User: A phenylalanine in a loop of the target, an SMI1/KNR4 family protein from Parashewanella, sits among the side chains of a 79-residue minibinder.

Target sequence: MNEIIEQLQEANQATAFPLELPTFEQLVEVEEQILIPLPKSLKTYLLEASDVIFGHLEPVTAADTYAHTYLPEVTSYAWSVGMPREYIAVCQQGEDFYCIDQSGQILLWKDGRLASKSWETLWHWIDEVWLKN

Starting binder: SIVERVAEEARRTLEDPRISRSERRFARQMYEFLEENAGNLELVLETFREEYERRGYHRSRIVRRFYDFAEEEILRELQ

In silico complex, binder last:
């Protein structure tokens, strides 16, 4: 966990306008908008590493309500196109979504259904998918 | 100078009582980038357009007004 966050921070690609980390209050606002709790690993990622930009994948963020990665907007869109309400979007890729369940497992919502591929934790997904892209 | 004109407009933008924390930070990033890179206005314009779109600030009325002002000033200077 700390090692993956450190790897993300080291991998961060400099941009002209750096992103910012959300406050705890902004995560409360996120939970109020989606009406389900954020899993612990997702909260930790958001609070500590969601200002990271790396590769072509753009996982969800929580500090900027205007961002295309803003978690409530990405999640609400995923729900509107059929992703079950118990999942929260982690990263949109085209019309597909990596998502997280309440146990912290990452799943892939692809072609209107859950694919068989999954990752035991967010940290496995970050290491195996995001940091490898 | 363009830097002075954009800085003045940035001040007006930052003083808007309805401005959010995110909008304030983005507007500040814009004028600071212009101030630091005033010798290369083509780079500034390209960067503003890229970041404005990427961050979704075309949906912010407050930031859009500032952005449109800054873009017009840069384009005028490049003529």
């Amino acid at each position: 966990m700390n090692e993956i966050i450190e790897q993300l921070q080291e991998a961060n690609q400099a941009t002209a306008f750096p992103l910012e980390l959300p406050t705890f209050e902004q995560l409360v606002e996120v939970e109020e908008q989606i009406l389900i709790p954020l899993p612990k690993s997702l909260k930790t990622y958001l609070l500590e590493a969601s200002d990271v930009i790396f590769g072509h994948l753009e996982p969800v963020t929580a500090a900027d309500t205007y961002a295309h990665t803003y978690l409530p907007e990405v999640t609400s869109y995923a729900w509107s196109v059929g992703m079950p309400r118990e999942y929260i979007a982690v990263c949109q890729q085209g019309e597909d979504f990596y998502c997280i369940d309440q146990s912290g497992q990452i799943l892939l919502w692809k072609d209107g259904r859950l694919a068989s591929k999954s990752w035991e934790t967010l940290w496995h997904w970050i290491d195996e998918v995001w940091l490898k892209n | 100078s363009i830097v002075e004109r954009v800085a003045e407009e940035a001040r007006r933008t930052l003083e808007d009582p309805r401005i959010s924390r995110s909008e304030r930070r983005f507007a500040r990033q814009m004028y600071e980038f212009l101030e630091e890179n005033a010798g290369n206005l083509e780079l500034v314009l390209e960067t503003f357009r890229e970041e404005y779109e990427r961050r979704g600030y075309h949906r912010s009325r407050i930031v859009r007004r500032f952005y449109d002002f800054a873009e017009e000033e840069i384009l005028r200077e490049l003529q």

How do they meet?

Advisor: That phenylalanine, F17, touches the binder's F26, Q29, M30 and F33 in helix 2, and F48 and E51 in helix 3. The target's loops also present E20, D64 and Y66. All structures and outcomes here are computed, with a prediction rather than an assay deciding each verdict. Each candidate makes substitutions in the incumbent, the best binder so far, and is compared with it.

User: Binder R25 hydrogen-bonds to the target's P18 backbone and forms a salt bridge with its E20. E51 touches target F17, and loop residue G56 grazes target Y66. What's R25F/E51D/G56A likely to do to binding?

Advisor: Likely diminish it greatly. No reliable pose emerges. Phenylalanine cannot make arginine's polar contacts, which may contribute.

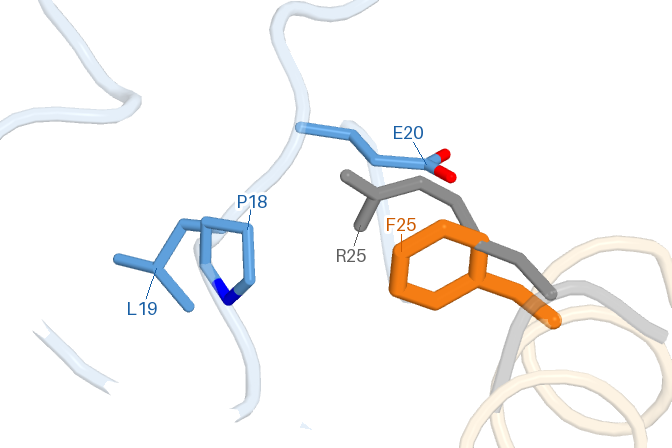
R25F beside target P18, L19 and E20, with the old side chain gray, the new one orange and the target blue. In every panel, a dashed line is a polar contact in that particular model; the discussion ignores those that don't recur across predictions.

User: R24 in helix 2 and Y52 in helix 3 make no steady target contact. Judge R24E/Y52L: does binding drop?

Advisor: No, it is predicted to hold about steady, and the incumbent stays. Neither new residue engages the target, which probably explains the tolerance, though binder R54 gains a hydrogen bond to the target's F17 backbone.

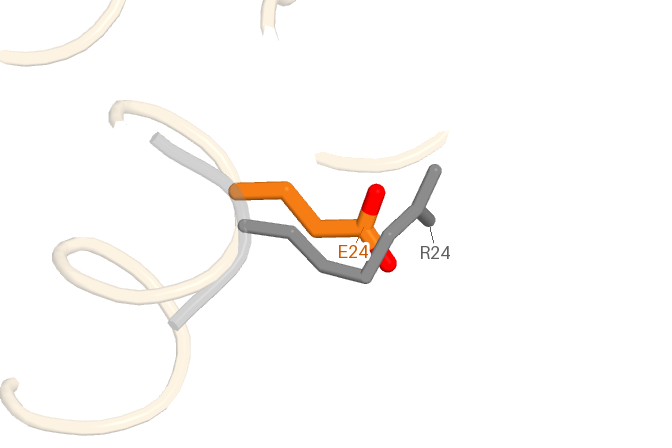
R24E, with no target residue close enough to draw.

User: R25 holds target P18 and E20, while R54 in helix 3 has a backbone hydrogen bond with target H68. R25Q/R54D: good idea or bad for binding?

Advisor: Bad; predicted binding drops, and the pose is uncertain. Removing two positive charges and adding a negative one may suit this acidic site poorly.

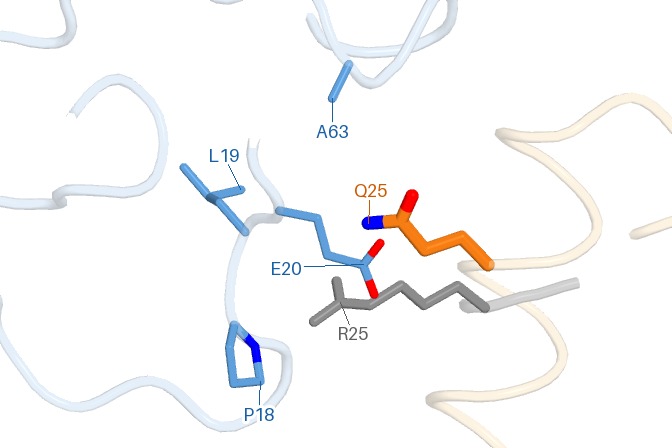
R25Q near target P18, L19, E20 and A63.

User: Binder R55 bonds to the target's F17 backbone, touches its L19 and pairs with its D64. Loop residue Y57 hydrogen-bonds to that D64 and lies against target Y66. Determine whether binding rises after R55Q/Y57R.

Advisor: No, it falls sharply in the prediction, leaving no dependable pose. Both of these partners of D64 change at once, and arginine at 57 may not fit well enough to compensate.

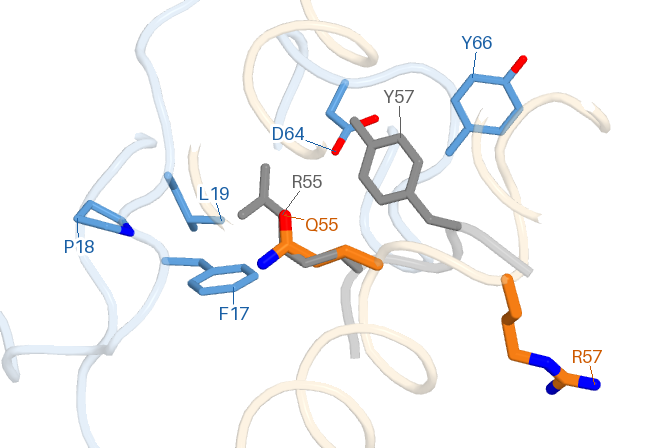
R55Q/Y57R laid onto the incumbent's pose, with target F17, P18, L19, D64 and Y66.

User: Binder R21 pairs with target E20, Q29 touches target F17 and bonds to the P18 backbone, and R54 meets target H68. Is R21S/Q29K/R54L likely to gain or lose affinity?

Advisor: Likely to lose a great deal. The binder cannot be placed with confidence. A lost salt bridge or a charge beside F17's ring could be responsible.

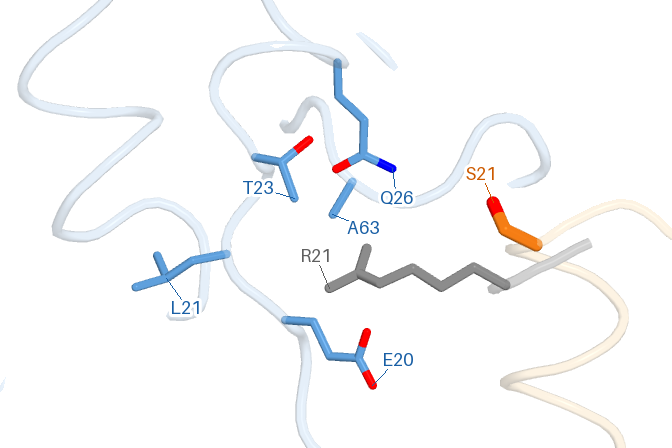
R21S near target E20, L21, T23, Q26 and A63.

User: R25 and R55 make salt bridges with target E20 and D64 respectively, and A27 in helix 2 has no steady contact. What's R25T/A27I/R55H likely to do?

Advisor: Likely enhance binding, making this the incumbent. T25 hydrogen-bonds to target E20, and I27 stays off the interface. H55 gives up the salt bridge but keeps the bond to the target's F17 backbone and now packs against that residue. Binder S22 gains a bond to target E20, and E51 one to the target's A16 backbone. A snugger fit around F17 may outweigh the lost salt bridges, though no substitution is isolated.

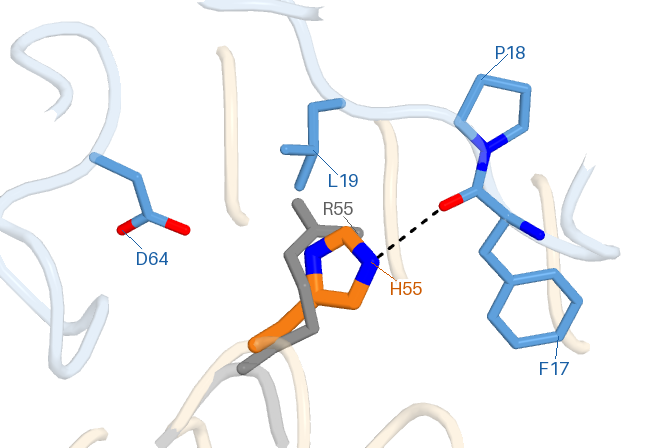
R55H with target F17, P18, L19 and D64.

User: At the start of helix 2, S22 bonds to target E20 and the A63 backbone and touches D64. E23 rests on target Y66. Does binding drop with S22L/E23M?

Advisor: Yes, the predicted drop is steep, with no trustworthy pose. Leucine lacks serine's hydroxyl and may crowd this polar spot.

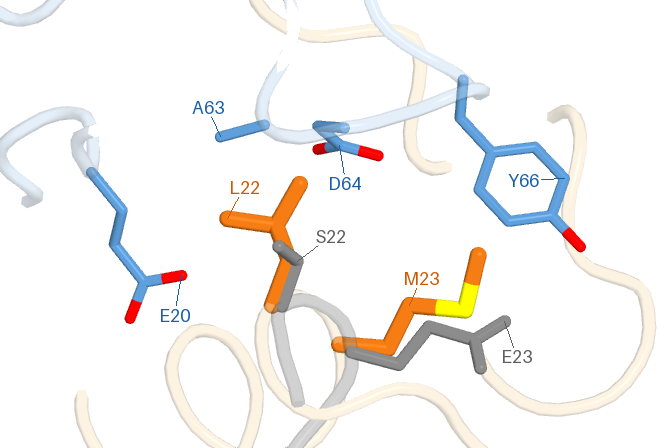
S22L/E23M laid onto the incumbent's pose, with target E20, A63, D64 and Y66.

User: E51 touches target A16 and F17 and bonds to the A16 backbone. Y57 bonds to target D64 and touches Y66. E51I/Y57M: good idea or bad?

Advisor: Bad; computed binding drops heavily, and the arrangement is unresolved. Neither hydrophobic side chain can replace the hydrogen bond it removes, a plausible cause.

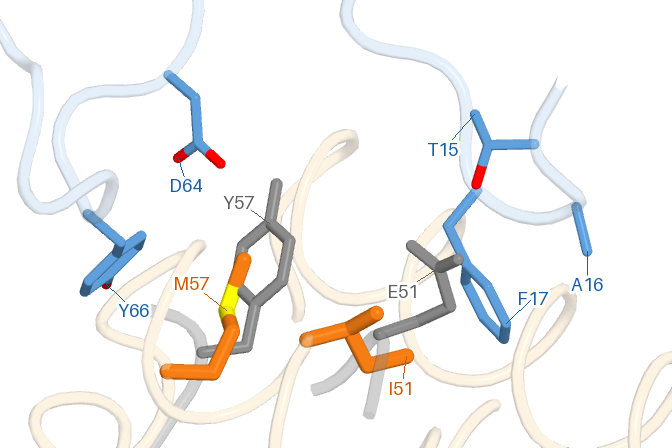
E51I/Y57M with target T15, A16, F17, D64 and Y66.

User: R24 still has no steady contact, and Y57 still meets target D64 and Y66. Determine whether binding rises after R24E/Y57K.

Advisor: Yes, predicted binding rises greatly, and this becomes the incumbent. K57 forms a salt bridge with target D64 and keeps contact with Y66, while E24 stays clear. Binder S22 trades its bonds to target E20 and A63 for one to D64, and R21 loses a bond to target Q26. Lysine may restore the charge pairing that left with R55. It is the likelier contributor, since R24E came in a neutral candidate earlier, but it is not tested alone.

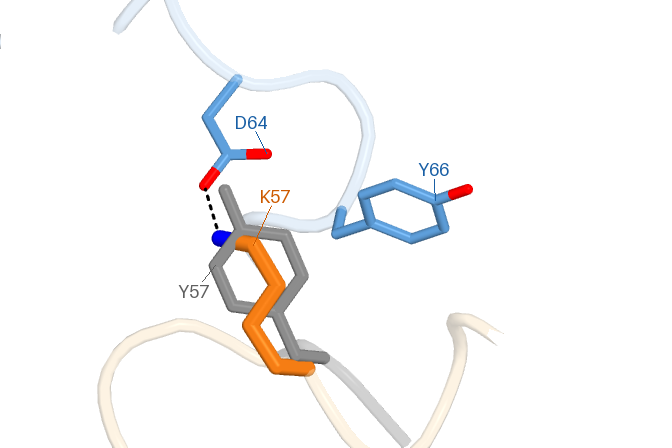
Y57K with target D64 and Y66.

User: Binder F26 lies against target F17, and R54 now touches target T15. Is F26L/R54M likely to gain or lose affinity?

Advisor: Likely to lose much of it. No convincing pose remains. Leucine may cover F17 less well than an aromatic ring, though the lost arginine could also matter.

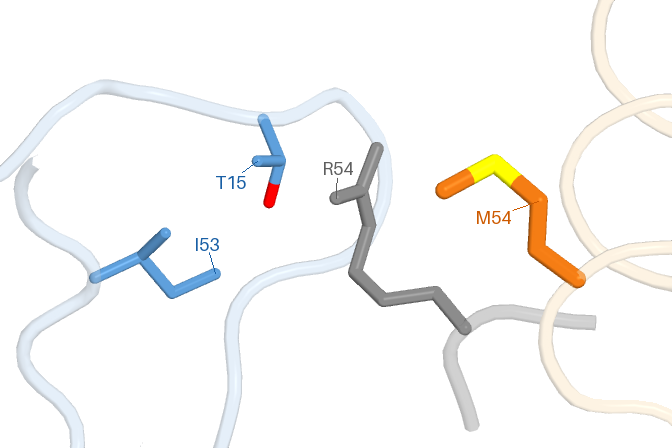
R54M laid onto the incumbent's pose, with target T15 and I53.

User: E23 hydrogen-bonds to target Y66. F33 packs against target A16 and F17, which T47 in helix 3 only brushes. What's E23L/F33T/T47V likely to do?

Advisor: Likely weaken binding severely, with the pose in doubt. Leucine cannot keep the bond to Y66, and small threonine probably leaves a gap beside F17.

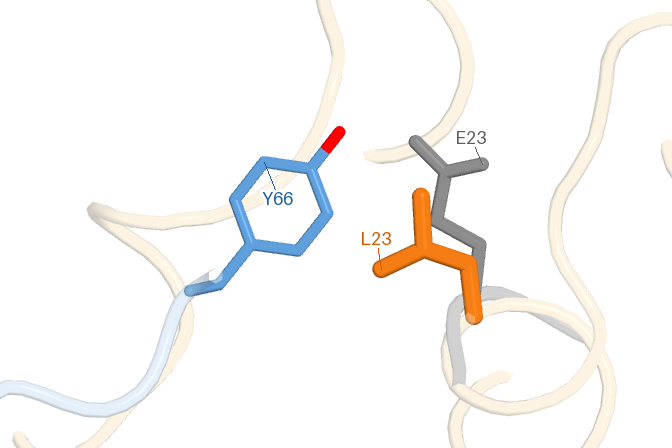
E23L laid onto the incumbent's pose, with target Y66.

User: T25 bonds to target E20, while Q29 touches target F17 and bonds to the P18 backbone. Judge T25R/Q29M: does binding drop?

Advisor: No, it climbs in the prediction, giving a new incumbent. The restored R25 regains its salt bridge with target E20 and its bond to the P18 backbone. M29 loses glutamine's hydrogen bond but still packs against target F17. The two may divide the work well, with arginine serving the polar groups and methionine the ring.

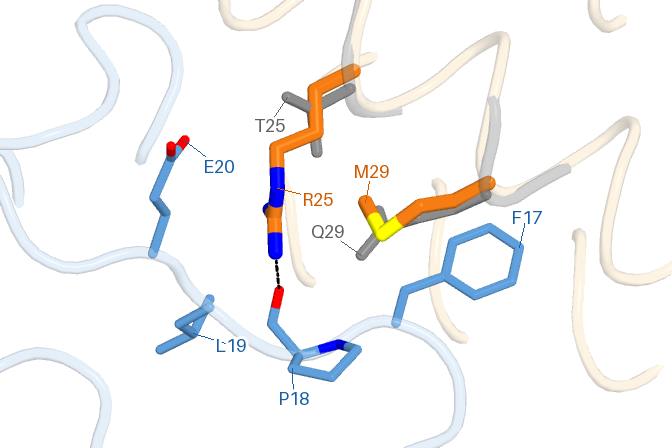
T25R/Q29M with target F17, P18, L19 and E20.

User: R25 again holds target P18 and E20, and F48 touches target F17. R25T/F48A: good idea or bad?

Advisor: Bad; modelled binding plunges, and no pose is dependable. Threonine served in earlier incumbents, so suspicion falls on the hole alanine would leave beside F17. However, with M29 present, T25 also leaves the P18 backbone without either former partner.

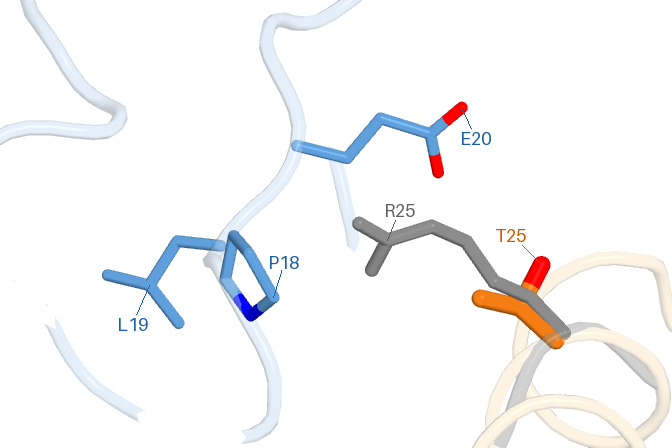
R25T laid onto the incumbent's pose, with target P18, L19 and E20.

User: Besides R25's hold on target P18 and E20, F33 covers target A16 and F17, and R54 touches target T15. Does binding rise after R25L/F33M/R54H?

Advisor: No, it is expected to fall a long way, without a clear pose. Leucine offers E20 no polar partner, and F17 loses an aromatic neighbor; either could matter.

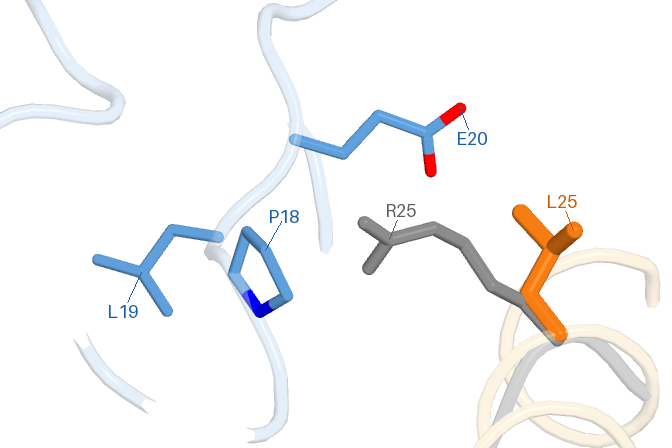
R25L laid onto the incumbent's pose, with target P18, L19 and E20.

User: S22 hydrogen-bonds to target D64, and F48 packs against target F17. Assess whether S22M/F48E gains or loses affinity.

Advisor: Likely a large loss, with no reliable placement. Methionine removes the hydroxyl facing D64, and glutamate puts a charge into the hydrophobic cluster around F17. Both look unfavorable.

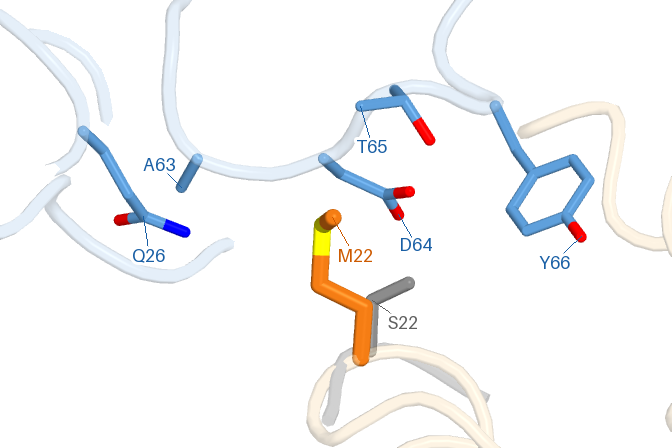
S22M laid onto the incumbent's pose, with target Q26, A63, D64, T65 and Y66.

User: R25 pairs with target E20, while K57 pairs with target D64 and touches Y66. What's R25L/K57R likely to do?

Advisor: Likely diminish binding greatly; the pose is again uncertain. Arginine keeps the charge at 57, so losing R25's polar contacts may be the cause. Yet both candidates with R57 fare poorly, so its shape may matter too.

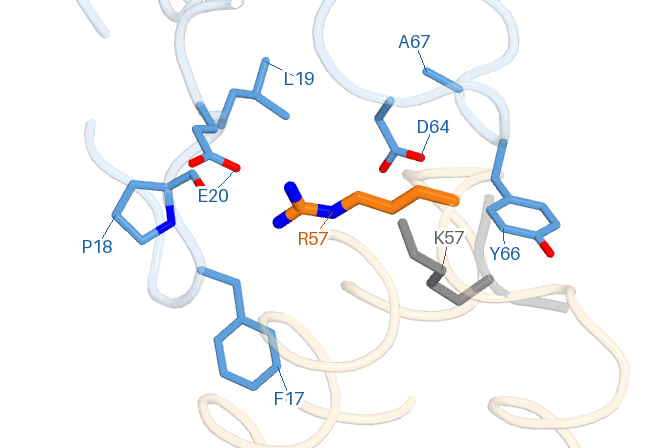
K57R laid onto the incumbent's pose, with target F17, P18, L19, E20, D64, Y66 and A67.

User: Binder S20, in a loop, grazes target Y66, R21 now only brushes target T23, and R54 touches target T15. Judge S20Y/R21Q/R54Y: does binding drop?

Advisor: Yes, the prediction shows a large drop and no credible pose. These modest contacts do not explain it, although two more positive charges leave an acidic site.

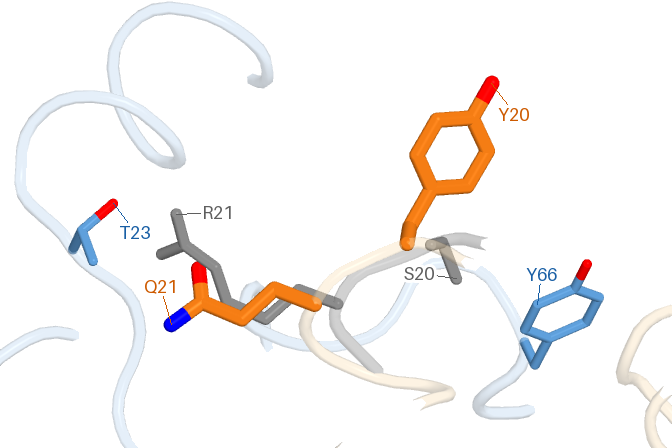
S20Y/R21Q laid onto the incumbent's pose, with target T23 and Y66.

User: Which design is best overall?

Advisor: The incumbent produced by T25R/Q29M. It carries R24E/A27I/Q29M/R55H/Y57K relative to the start, has a confidently modelled interface and is predicted to bind far better.

Final binder: SIVERVAEEARRTLEDPRISRSEERFIRMMYEFLEENAGNLELVLETFREEYERHGKHRSRIVRRFYDFAEEEILRELQ

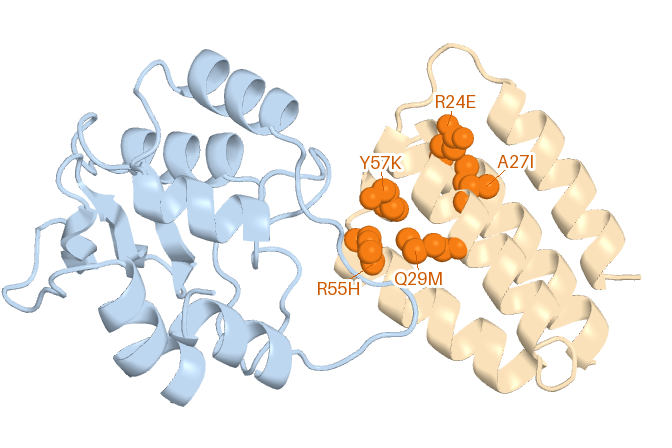
The final complex, with the target pale blue, the binder pale orange and side chains that differ from the start as orange spheres.

User: What does this target want from a binder?

Advisor: The predictions favor a hydrophobic cradle for target F17, built from binder F26, M29, M30, F33 and F48. At its rim, binder E51 and H55 hydrogen-bond to the target's A16 and F17 backbone.

Around that, they favor matched polar partners. Arginine at binder position 25 serves target E20 and P18, with threonine workable in some backgrounds. Lysine at 57 and a small serine at 22 serve target D64, while binder E23, R59 and S60 meet target Y66.

They disfavor shrinking or charging the cradle, and hydrophobic replacements at binder positions 22, 23, 25, 51 and 57. Every candidate replacing R54 also fares worse, while position 24 appears tolerant. Because substitutions always come in groups, these individual preferences remain inferences.